Researcher: The target is a cyanophage baseplate Pam3 plug gp18 domain-containing protein from Alphaproteobacteria, possibly just one domain of it, and the binder is a nanobody.

Target: MIEIPVIDAPDQELSVVLSDRRCTFRLRYNQTSDRWAFDLALDDQPVLCGRRIVVGRDLFEGLGLGLGILFALGGDDPGRDAFTTGSVRLYHAGLADVAVLSP

Starting design: QVQLQESGGGLVQAGGSLRLSCAASGRLFILFDMGWYRQAPGKERELVATISPAGNTNYADSVRGRFTIARDNAKNTVYLQMNSLNPEDTAVYYCNARASVESTGRVYDYWGQGTQVTVSS

A model of the two together, with the target as the first chain:
């Protein structure tokens, strides 16, 4: 499992290889909700727009993409400074990690 | 938010049995070490039992052979079967979910609100 590096910017884009696929994330802070959301493109094809980042949920849930689990850990759902302070961190568990943990 | 809901506590006579359940929210359950802790009045919270994602168990010496922890990953639920209860088992029992990130050394703990177990003599 790896940490996804979120920087101190309210609108940012990053690319990372997850499960041998190029994943491009656009993370945006919403001032009205005091929460973050992300868009996902897979091999440059948009597959998800505007999913809110919440703690303790599979953020890839329902996509059927075979990418493992994307998740946030921390005390509460992330506000503006949560990724900068480290009170919330974003992680990915790959297919090998999930396969070992099967029910 | 990670939410844990305990159930199954109550009043039981010495020598009796109870089964505690803890339902966890969301699919992340399969990534957590699950555990039961207890706190008696005037005492510190103490480990009772843990179960890893792979099913490896660990027990406090005071409960070994009497209590059994099990997990059902399909139902996002962990159980504590408590047999041969005695008055010293009287406590609030808390469900715990722990994620340990080996690469960073960070540990995340989530707790339920607790369920009372009272064992009368």
């Amino acid at each position: 499992m790896i940490e996804i590096p979120v920087i101190d910017a309210p609108d940012q884009e990053l690319s990372v290889v997850l499960s041998d696929r190029r994943c491009t994330f656009r993370l945006r802070y919403n001032q009205t909700s005091d929460r973050w959301a992300f868009d996902l493109a897979l091999d440059d094809q948009p597959v998800l727009c505007g999913r809110r980042i919440v703690v303790g949920r599979d953020l890839f849930e329902g996509l059927g993409l075979g990418l493992g689990i994307l998740f946030a850990l921390g005390g509460d759902d992330p506000g503006r400074d949560a990724f900068t302070t480290g009170s919330v961190r974003l992680y990915h568990a790959g297919l090998a990690d999930v396969a070992v943990l099967s029910p | 938010q990670v939410q844990l809901q305990e159930s199954g506590g109550g009043l039981v006579q010495a020598g009796g049995s109870l089964r505690l359940s803890c339902a966890a929210s969301g699919r992340l359950f399969i990534l957590f070490d699950m555990g039961w802790y207890r706190q008696a009045p005037g005492k510190e919270r103490e480990l009772v039992a843990t179960i890893s994602p792979a099913g490896n168990t660990n027990y406090a010496d005071s409960v070994r052979g009497r209590f059994t922890i099990a997990r059902d990953n399909a139902k996002n639920t962990v159980y504590l079967q408590m047999n041969s209860l005695n008055p010293e088992d009287t406590a609030v029992y808390y469900c715990n979910a722990r994620a340990s990130v080996e690469s960073t050394g960070r540990v995340y703990d989530y707790w339920g609100q607790g369920t009372q177990v009272t064992v009368s003599s």

How does this design sit?

Modeller: Every structure and binding effect here is computed rather than measured. Numbering runs sequentially along each chain, without an antibody scheme. In CDR1, binder L28, I30 and L31 cover a patch around target I69 and F71, while R27 pairs with target D58. In CDR2, P53 rests on target L101. CDR3 lies across target M1, V55, L73 and Y91, with its R106 pairing with target E3. Framework Q1 hydrogen-bonds to target V55 and D76.

Researcher: Is the CDR1 replacement L28→Q likely to harm binding?

Modeller: Yes, it is predicted to be very harmful. The leucine lies against target G56, R57, D58 and F71, and with glutamine no reliable pose emerges. A polar amide probably suits the F71 ring poorly.

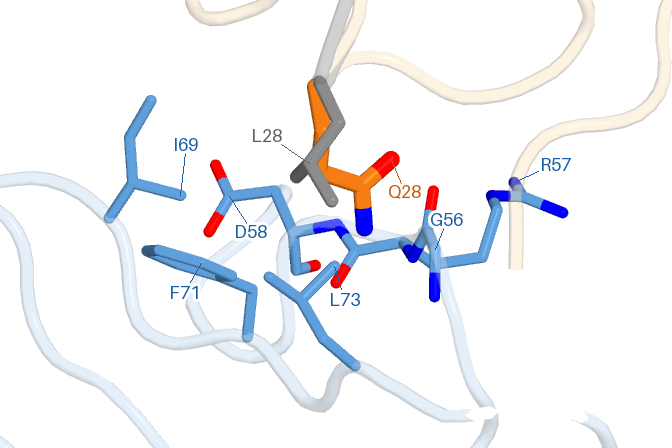
L28→Q overlaid on the earlier pose near target G56, R57, D58 and F71, with the old side chain gray, the new one orange and target residues blue. Throughout, dashed lines are the polar contacts of just the one model drawn; the description keeps to bonds found in a majority of the models.

Researcher: Could you say whether T104→P, in CDR3, is favourable?

Modeller: It is predicted to be neutral. Threonine only grazes target E3 and Y91, and proline makes no lasting contact. Binder V101 loses touch with target M1, apparently at little cost. The starting design remains the running best.

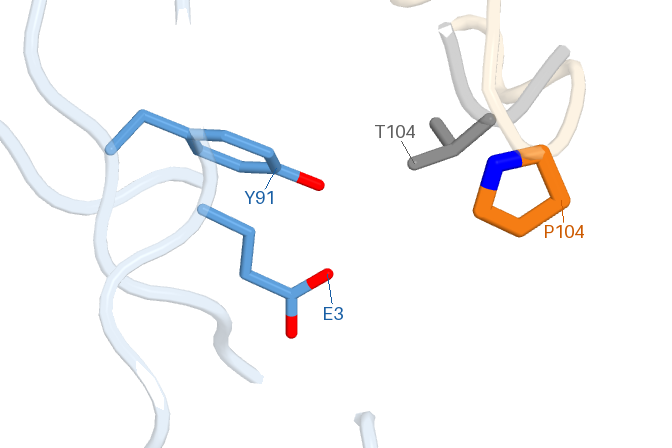
T104→P beside target E3 and Y91.

Researcher: Might R106→K, also in CDR3, bind more poorly?

Modeller: Yes, poorer binding is expected. Arginine forms a salt bridge with target E3 and lies against target R89 despite their like charges. Lysine keeps the charge but gives no dependable pose, so positive charge alone seems insufficient.

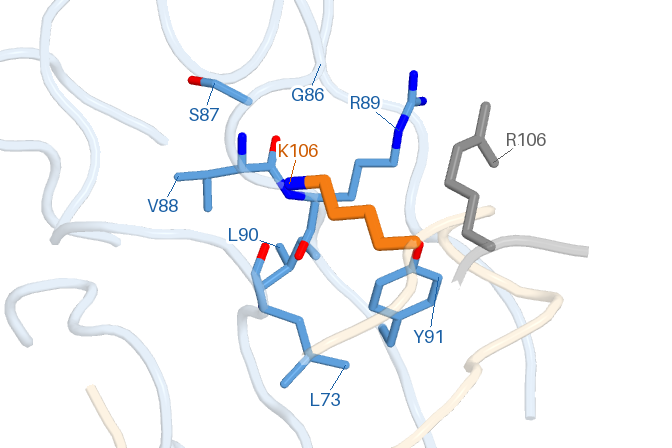
R106→K overlaid on the earlier pose near target R89 and Y91.

Researcher: Does the CDR3 pair Y108→N and Y110→K represent an improvement?

Modeller: No, a predicted regression. Binder Y108 covers target L73, G74 and Y91 and hydrogen-bonds to Y91. Binder Y110 covers target V55 and L73 and bonds to the G74 backbone. Without both rings the pose is uncertain, and the blame cannot be divided.

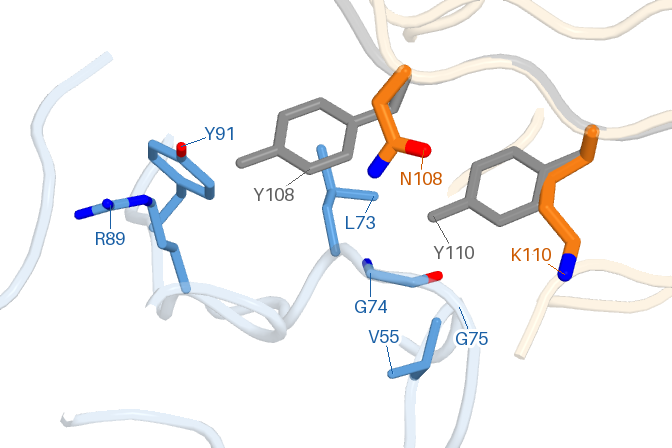
Y108→N and Y110→K overlaid on the earlier pose near target V55, L73, G74 and Y91.

Researcher: Is Y108→P alone an improvement or a regression over the running best?

Modeller: A large predicted regression, with no trustworthy pose. Proline has neither the reach to cover target L73 and Y91 nor a hydroxyl to bond with Y91, and it may also distort the loop.

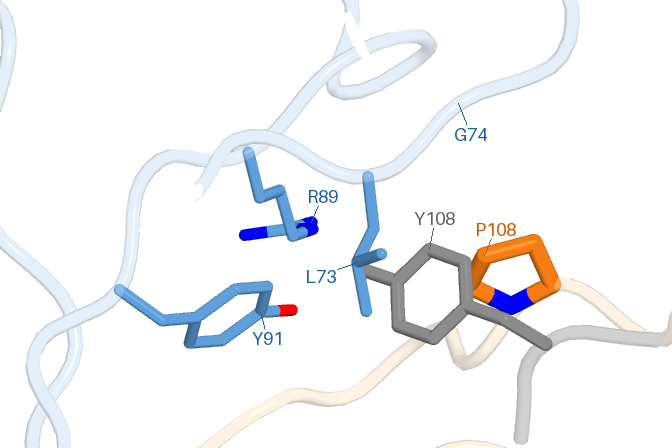
Y108→P beside target L73, G74 and Y91.

Researcher: Is Y108→K deleterious to binding?

Modeller: Yes, severely so in the prediction, and again no pose is convincing. Lysine has length, but offers a flexible, charged chain where a flat ring lay on target L73 and Y91. The common thread at this position seems to be loss of the tyrosine's packing and hydrogen bond.

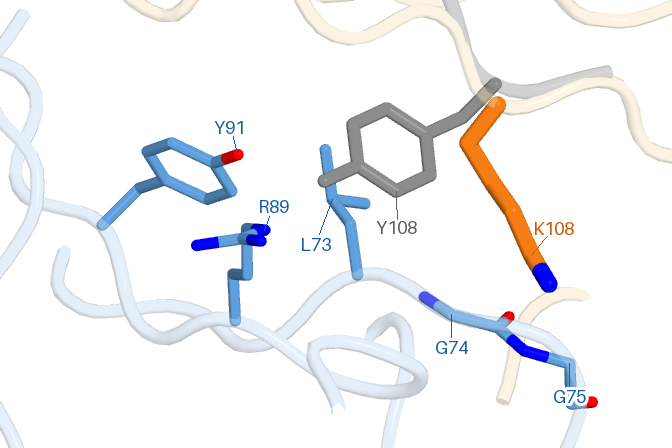
Y108→K overlaid on the earlier pose near target L73, R89 and Y91.

Researcher: Is A99→L, in CDR3, likely to be harmful?

Modeller: No, it is predicted to be beneficial. Alanine only brushes target L73, whereas leucine reaches target M1 and F71. It probably fills spare room between these nonpolar side chains. This candidate becomes the running best.

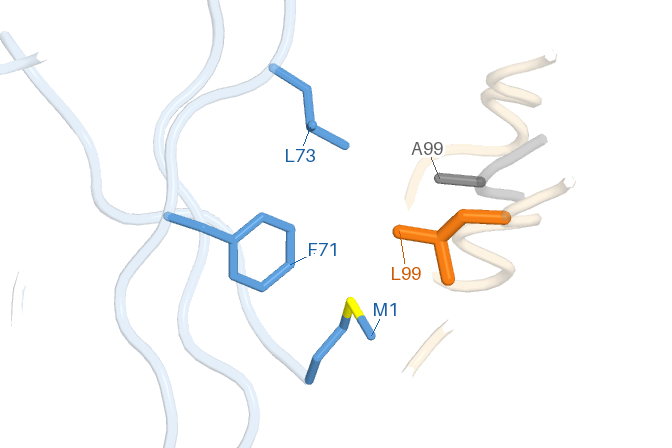
A99→L among target M1, F71 and L73.

Researcher: Is the CDR1 combination I30→Y and L31→A a favourable change?

Modeller: No, the prediction is strongly unfavourable. In the running best, binder I30 contacts target I69 and V98, and binder L31 contacts target I69, F71 and A93. The candidate has no reliable pose. Crowding by tyrosine or a gap left by alanine could each be responsible.

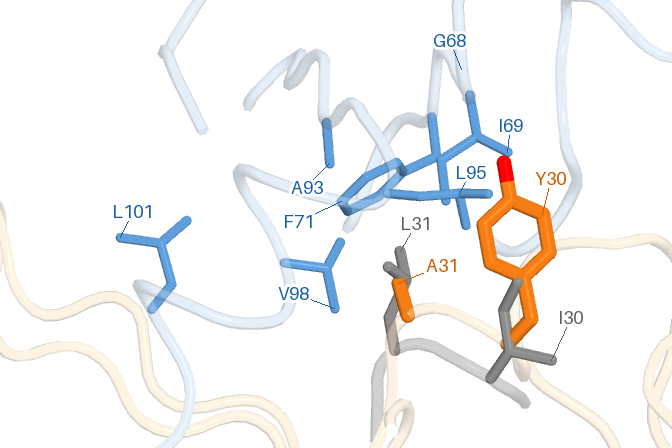
I30→Y and L31→A near target I69, F71, A93 and V98.

Researcher: Might L99→V be expected to bind more poorly?

Modeller: Yes, weaker binding is predicted. Valine settles on target L73 and gives up target M1 and F71, suggesting that leucine's reach matters. Binder R27 also loses its salt bridge to target D58. The bonds gained, from binder R106 to target E3 and binder Y110 to target G74, do not compensate.

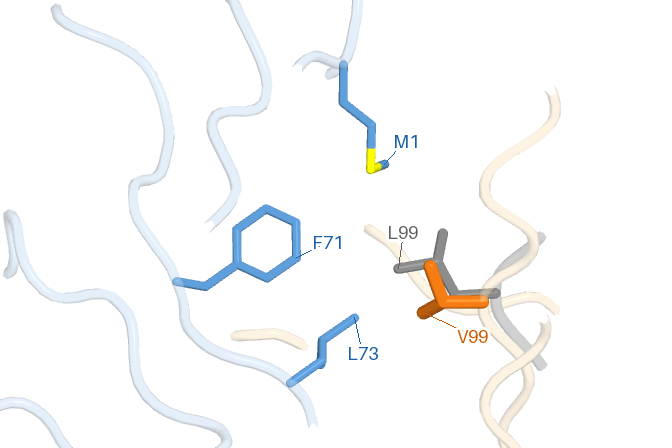
L99→V among target M1, F71 and L73.

Researcher: Does A54→L in CDR2, together with L99→A, improve binding?

Modeller: No, it is a large predicted regression, and the pose becomes uncertain. Binder A54 had hydrogen-bonded through its backbone to target S102, and returning to A99 removes the side chain that reached target M1 and F71. The starting design holds a pose with A99, so the leucine at 54 probably contributes to the loss.

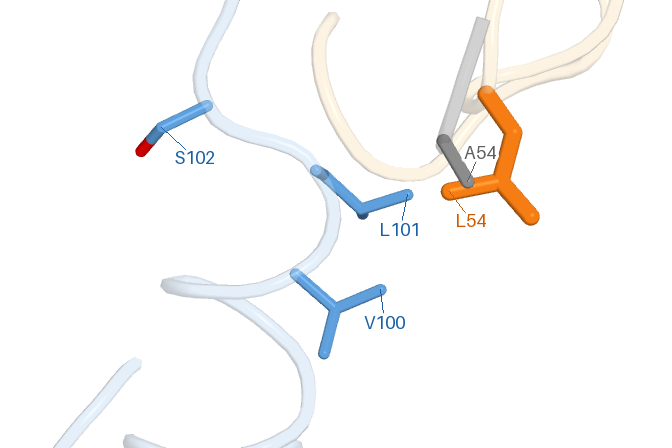
A54→L near target V100, L101 and S102.

Researcher: How does G55→S, in CDR2, compare with the running best: improvement or regression?

Modeller: Neither; it is predicted to perform on par. Neither glycine nor serine keeps in contact with the target. Binder L99 slips off target M1 without an evident penalty, and the replacement is not kept.

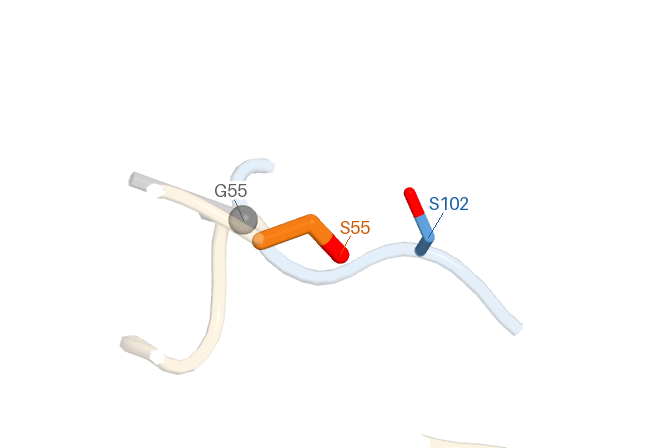
G55→S with target S102.

Researcher: Is I30→Y combined with G55→N deleterious?

Modeller: Yes, it is predicted to be highly deleterious. Tyrosine only skims target I69, where isoleucine sat against target I69 and V98, and asparagine stays clear of the target. The pose shifts, separating binder Q1 from target V55, binder R27 from target D58 and binder L31 from target A93. Tyrosine is the likelier cause, since both candidates carrying it fare badly, though it never appears alone.

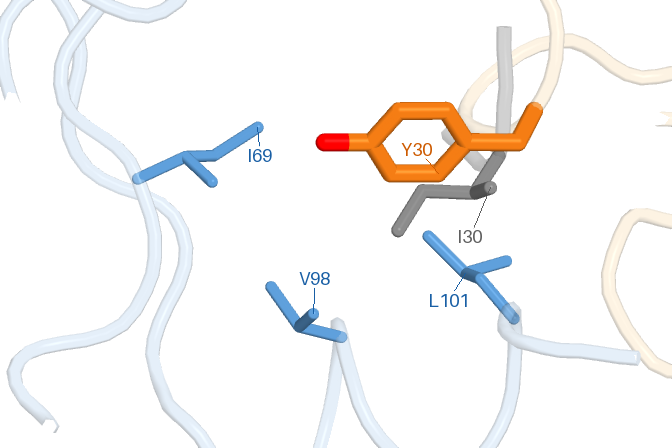
I30→Y near target I69, V98 and L101.

Researcher: Is G55→Q likely to be harmful?

Modeller: No, it is likely neutral by the prediction. Glutamine, like glycine, finds no steady partner on the target, so this position seems to lie outside the interface. The running best is unchanged.

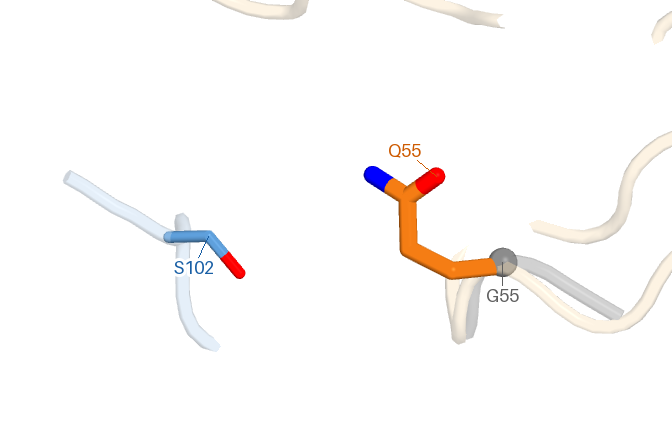
G55→Q with target S102.

Researcher: Could you say whether A54→F is favourable?

Modeller: It is predicted to be unfavourable. The ring gains contact with target L101, but the backbone hydrogen bonding to target S102 disappears, as does the bridge from binder R27 to target D58. The added nonpolar contact apparently does not repay the rearrangement.

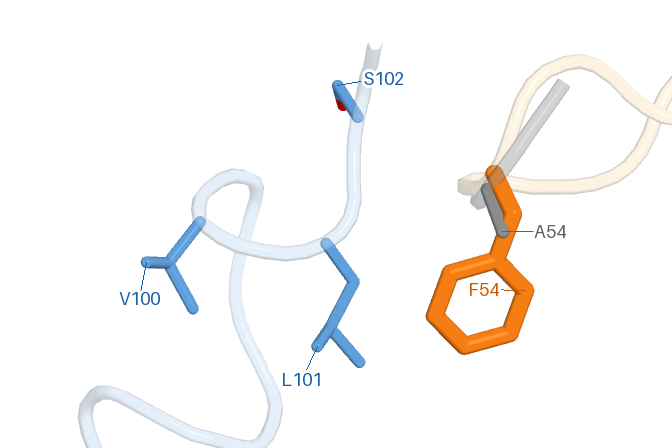
A54→F beside target V100, L101 and S102.

Researcher: Might L31→T bind more poorly?

Modeller: No, predicted binding is similar. Threonine touches target I69, F71 and A93 only lightly where leucine packed, and also grazes target D97 and V98. Binder V101 leaves target M1, but binder I30 and P53 gain contact with target A99, including a backbone hydrogen bond from I30, which may offset the losses. Leucine stays.

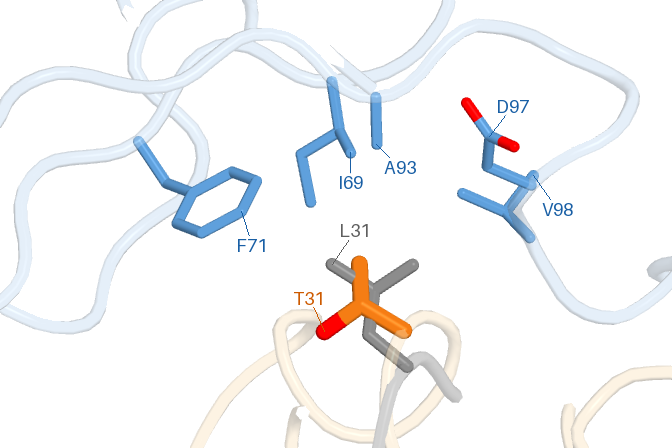
L31→T near target I69, F71, A93, D97 and V98.

Researcher: Do L28→V and A54→R together represent an improvement?

Modeller: Yes, a predicted improvement, giving a new running best. Valine keeps target G56 and F71, exchanges target R57 for L73, and adds a backbone hydrogen bond to G56. Arginine gives up alanine's bonding to target S102 and lies against target V100.

Elsewhere, binder V2, L31 and F32 gain contact with target V55, L101 and L73 respectively. The Q1 backbone bond to target V55 and the R27 bridge to target D58 are lost. CDR1 seems to settle differently on the nonpolar patch, but neither replacement can be credited alone.

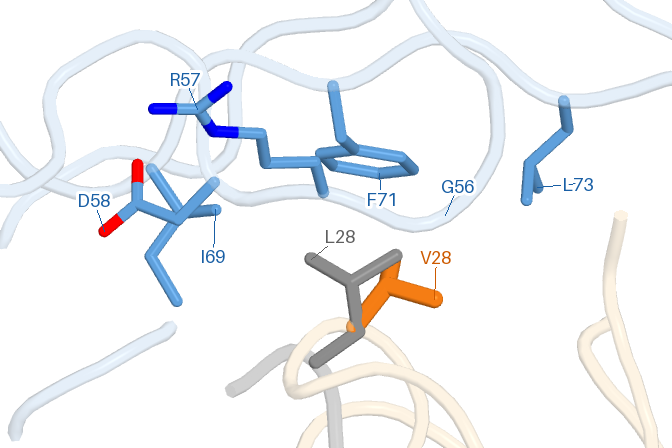
L28→V near target G56, F71 and L73.

Researcher: Is R106→E an improvement or a regression over that design?

Modeller: Neither; the two are predicted to be on par. Here the arginine lies against target R89 with no bridge to target E3, and glutamate turns that like-charge pairing into a salt bridge. Binder R27 regains target D58, but binder V28 loses its bond to target G56 and its contact with target L73. These changes may cancel, and arginine is retained.

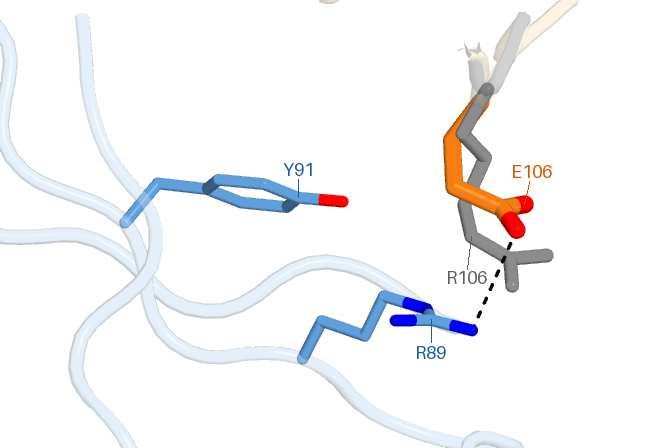
R106→E beside target R89 and Y91.

Researcher: Is G26→L in CDR1, combined with R54→F, deleterious?

Modeller: Yes, the pair is predicted to weaken binding. Leucine rests on target G56, which glycine only grazed, and phenylalanine adds target L101 to the contact with target V100. Binder R27, V28 and P53 gain some packing too. However, V28 leaves target L73, while P53 and framework R71 lose their hold on target S102. This echoes A54→F, which makes phenylalanine the suspect without proving it.

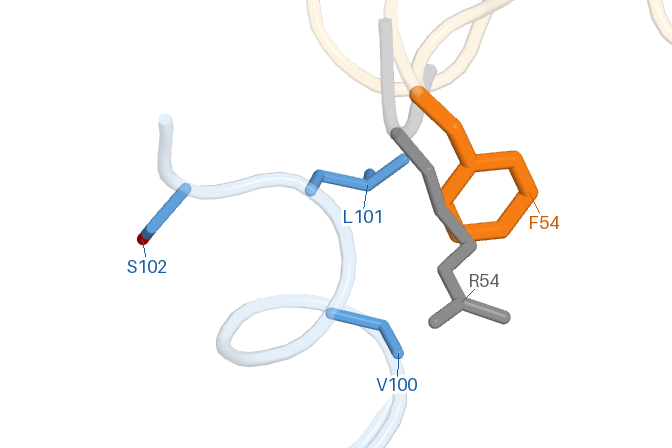
R54→F beside target V100, L101 and S102.

Researcher: Is G26→K likely to be harmful?

Modeller: No, it is predicted to be beneficial and becomes the running best. Lysine lies against target G56, firming up glycine's faint contact. Binder R106 recovers its bridge to target E3, while binder V2 leaves target V55. Lysine itself forms no salt bridge, so the contacts do not establish a role for its charge.

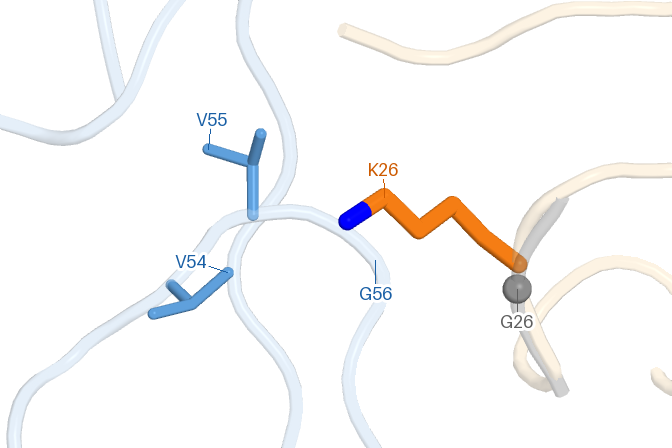
G26→K near target V54, V55 and G56.

Researcher: Which design is best overall?

Modeller: The one carrying G26→K, L28→V, A54→R and A99→L. It is predicted to bind far better than the starting design, with a confidently modelled interface.

Final design: QVQLQESGGGLVQAGGSLRLSCAASKRVFILFDMGWYRQAPGKERELVATISPRGNTNYADSVRGRFTIARDNAKNTVYLQMNSLNPEDTAVYYCNARLSVESTGRVYDYWGQGTQVTVSS

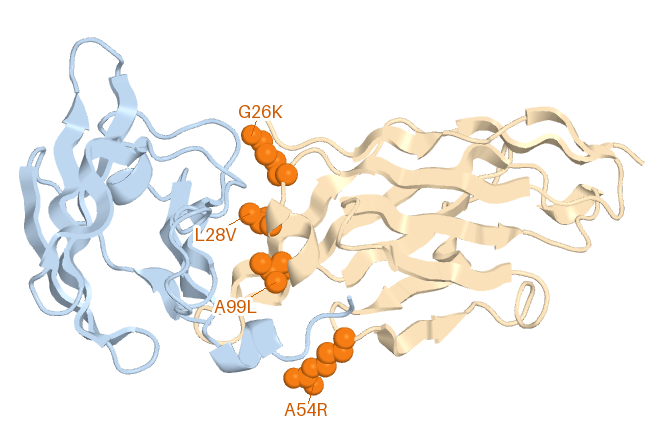
The whole final complex, with the target pale blue, the binder pale orange and side chains that differ from the start as orange spheres.

Researcher: What does this target want from a binder?

Modeller: The predictions favour nonpolar cover over the strands bearing target I69, F71, L73 and Y91. That means valine or leucine at binder 28, isoleucine at 30, leucine at 99 to reach target M1 and F71, and tyrosine at 108 to pack and hydrogen-bond against target Y91. Binder 31 accepts leucine or threonine.

Around the rim, they favour lysine at binder 26 against target G56, and backbone hydrogen bonding from CDR2 to target S102. Arginine at 54 is supported only alongside V28. Binder 106 takes arginine or glutamate near target E3 and R89, while 55 and 104 tolerate some change without gain.

They argue against glutamine at binder 28, shortening L99, lysine at 106 and giving up Y108. Phenylalanine at 54 is also disfavoured, as are, less certainly, leucine there and tyrosine at 30. Extra bulk appears to pay when it fills a gap without disturbing the contacts around it.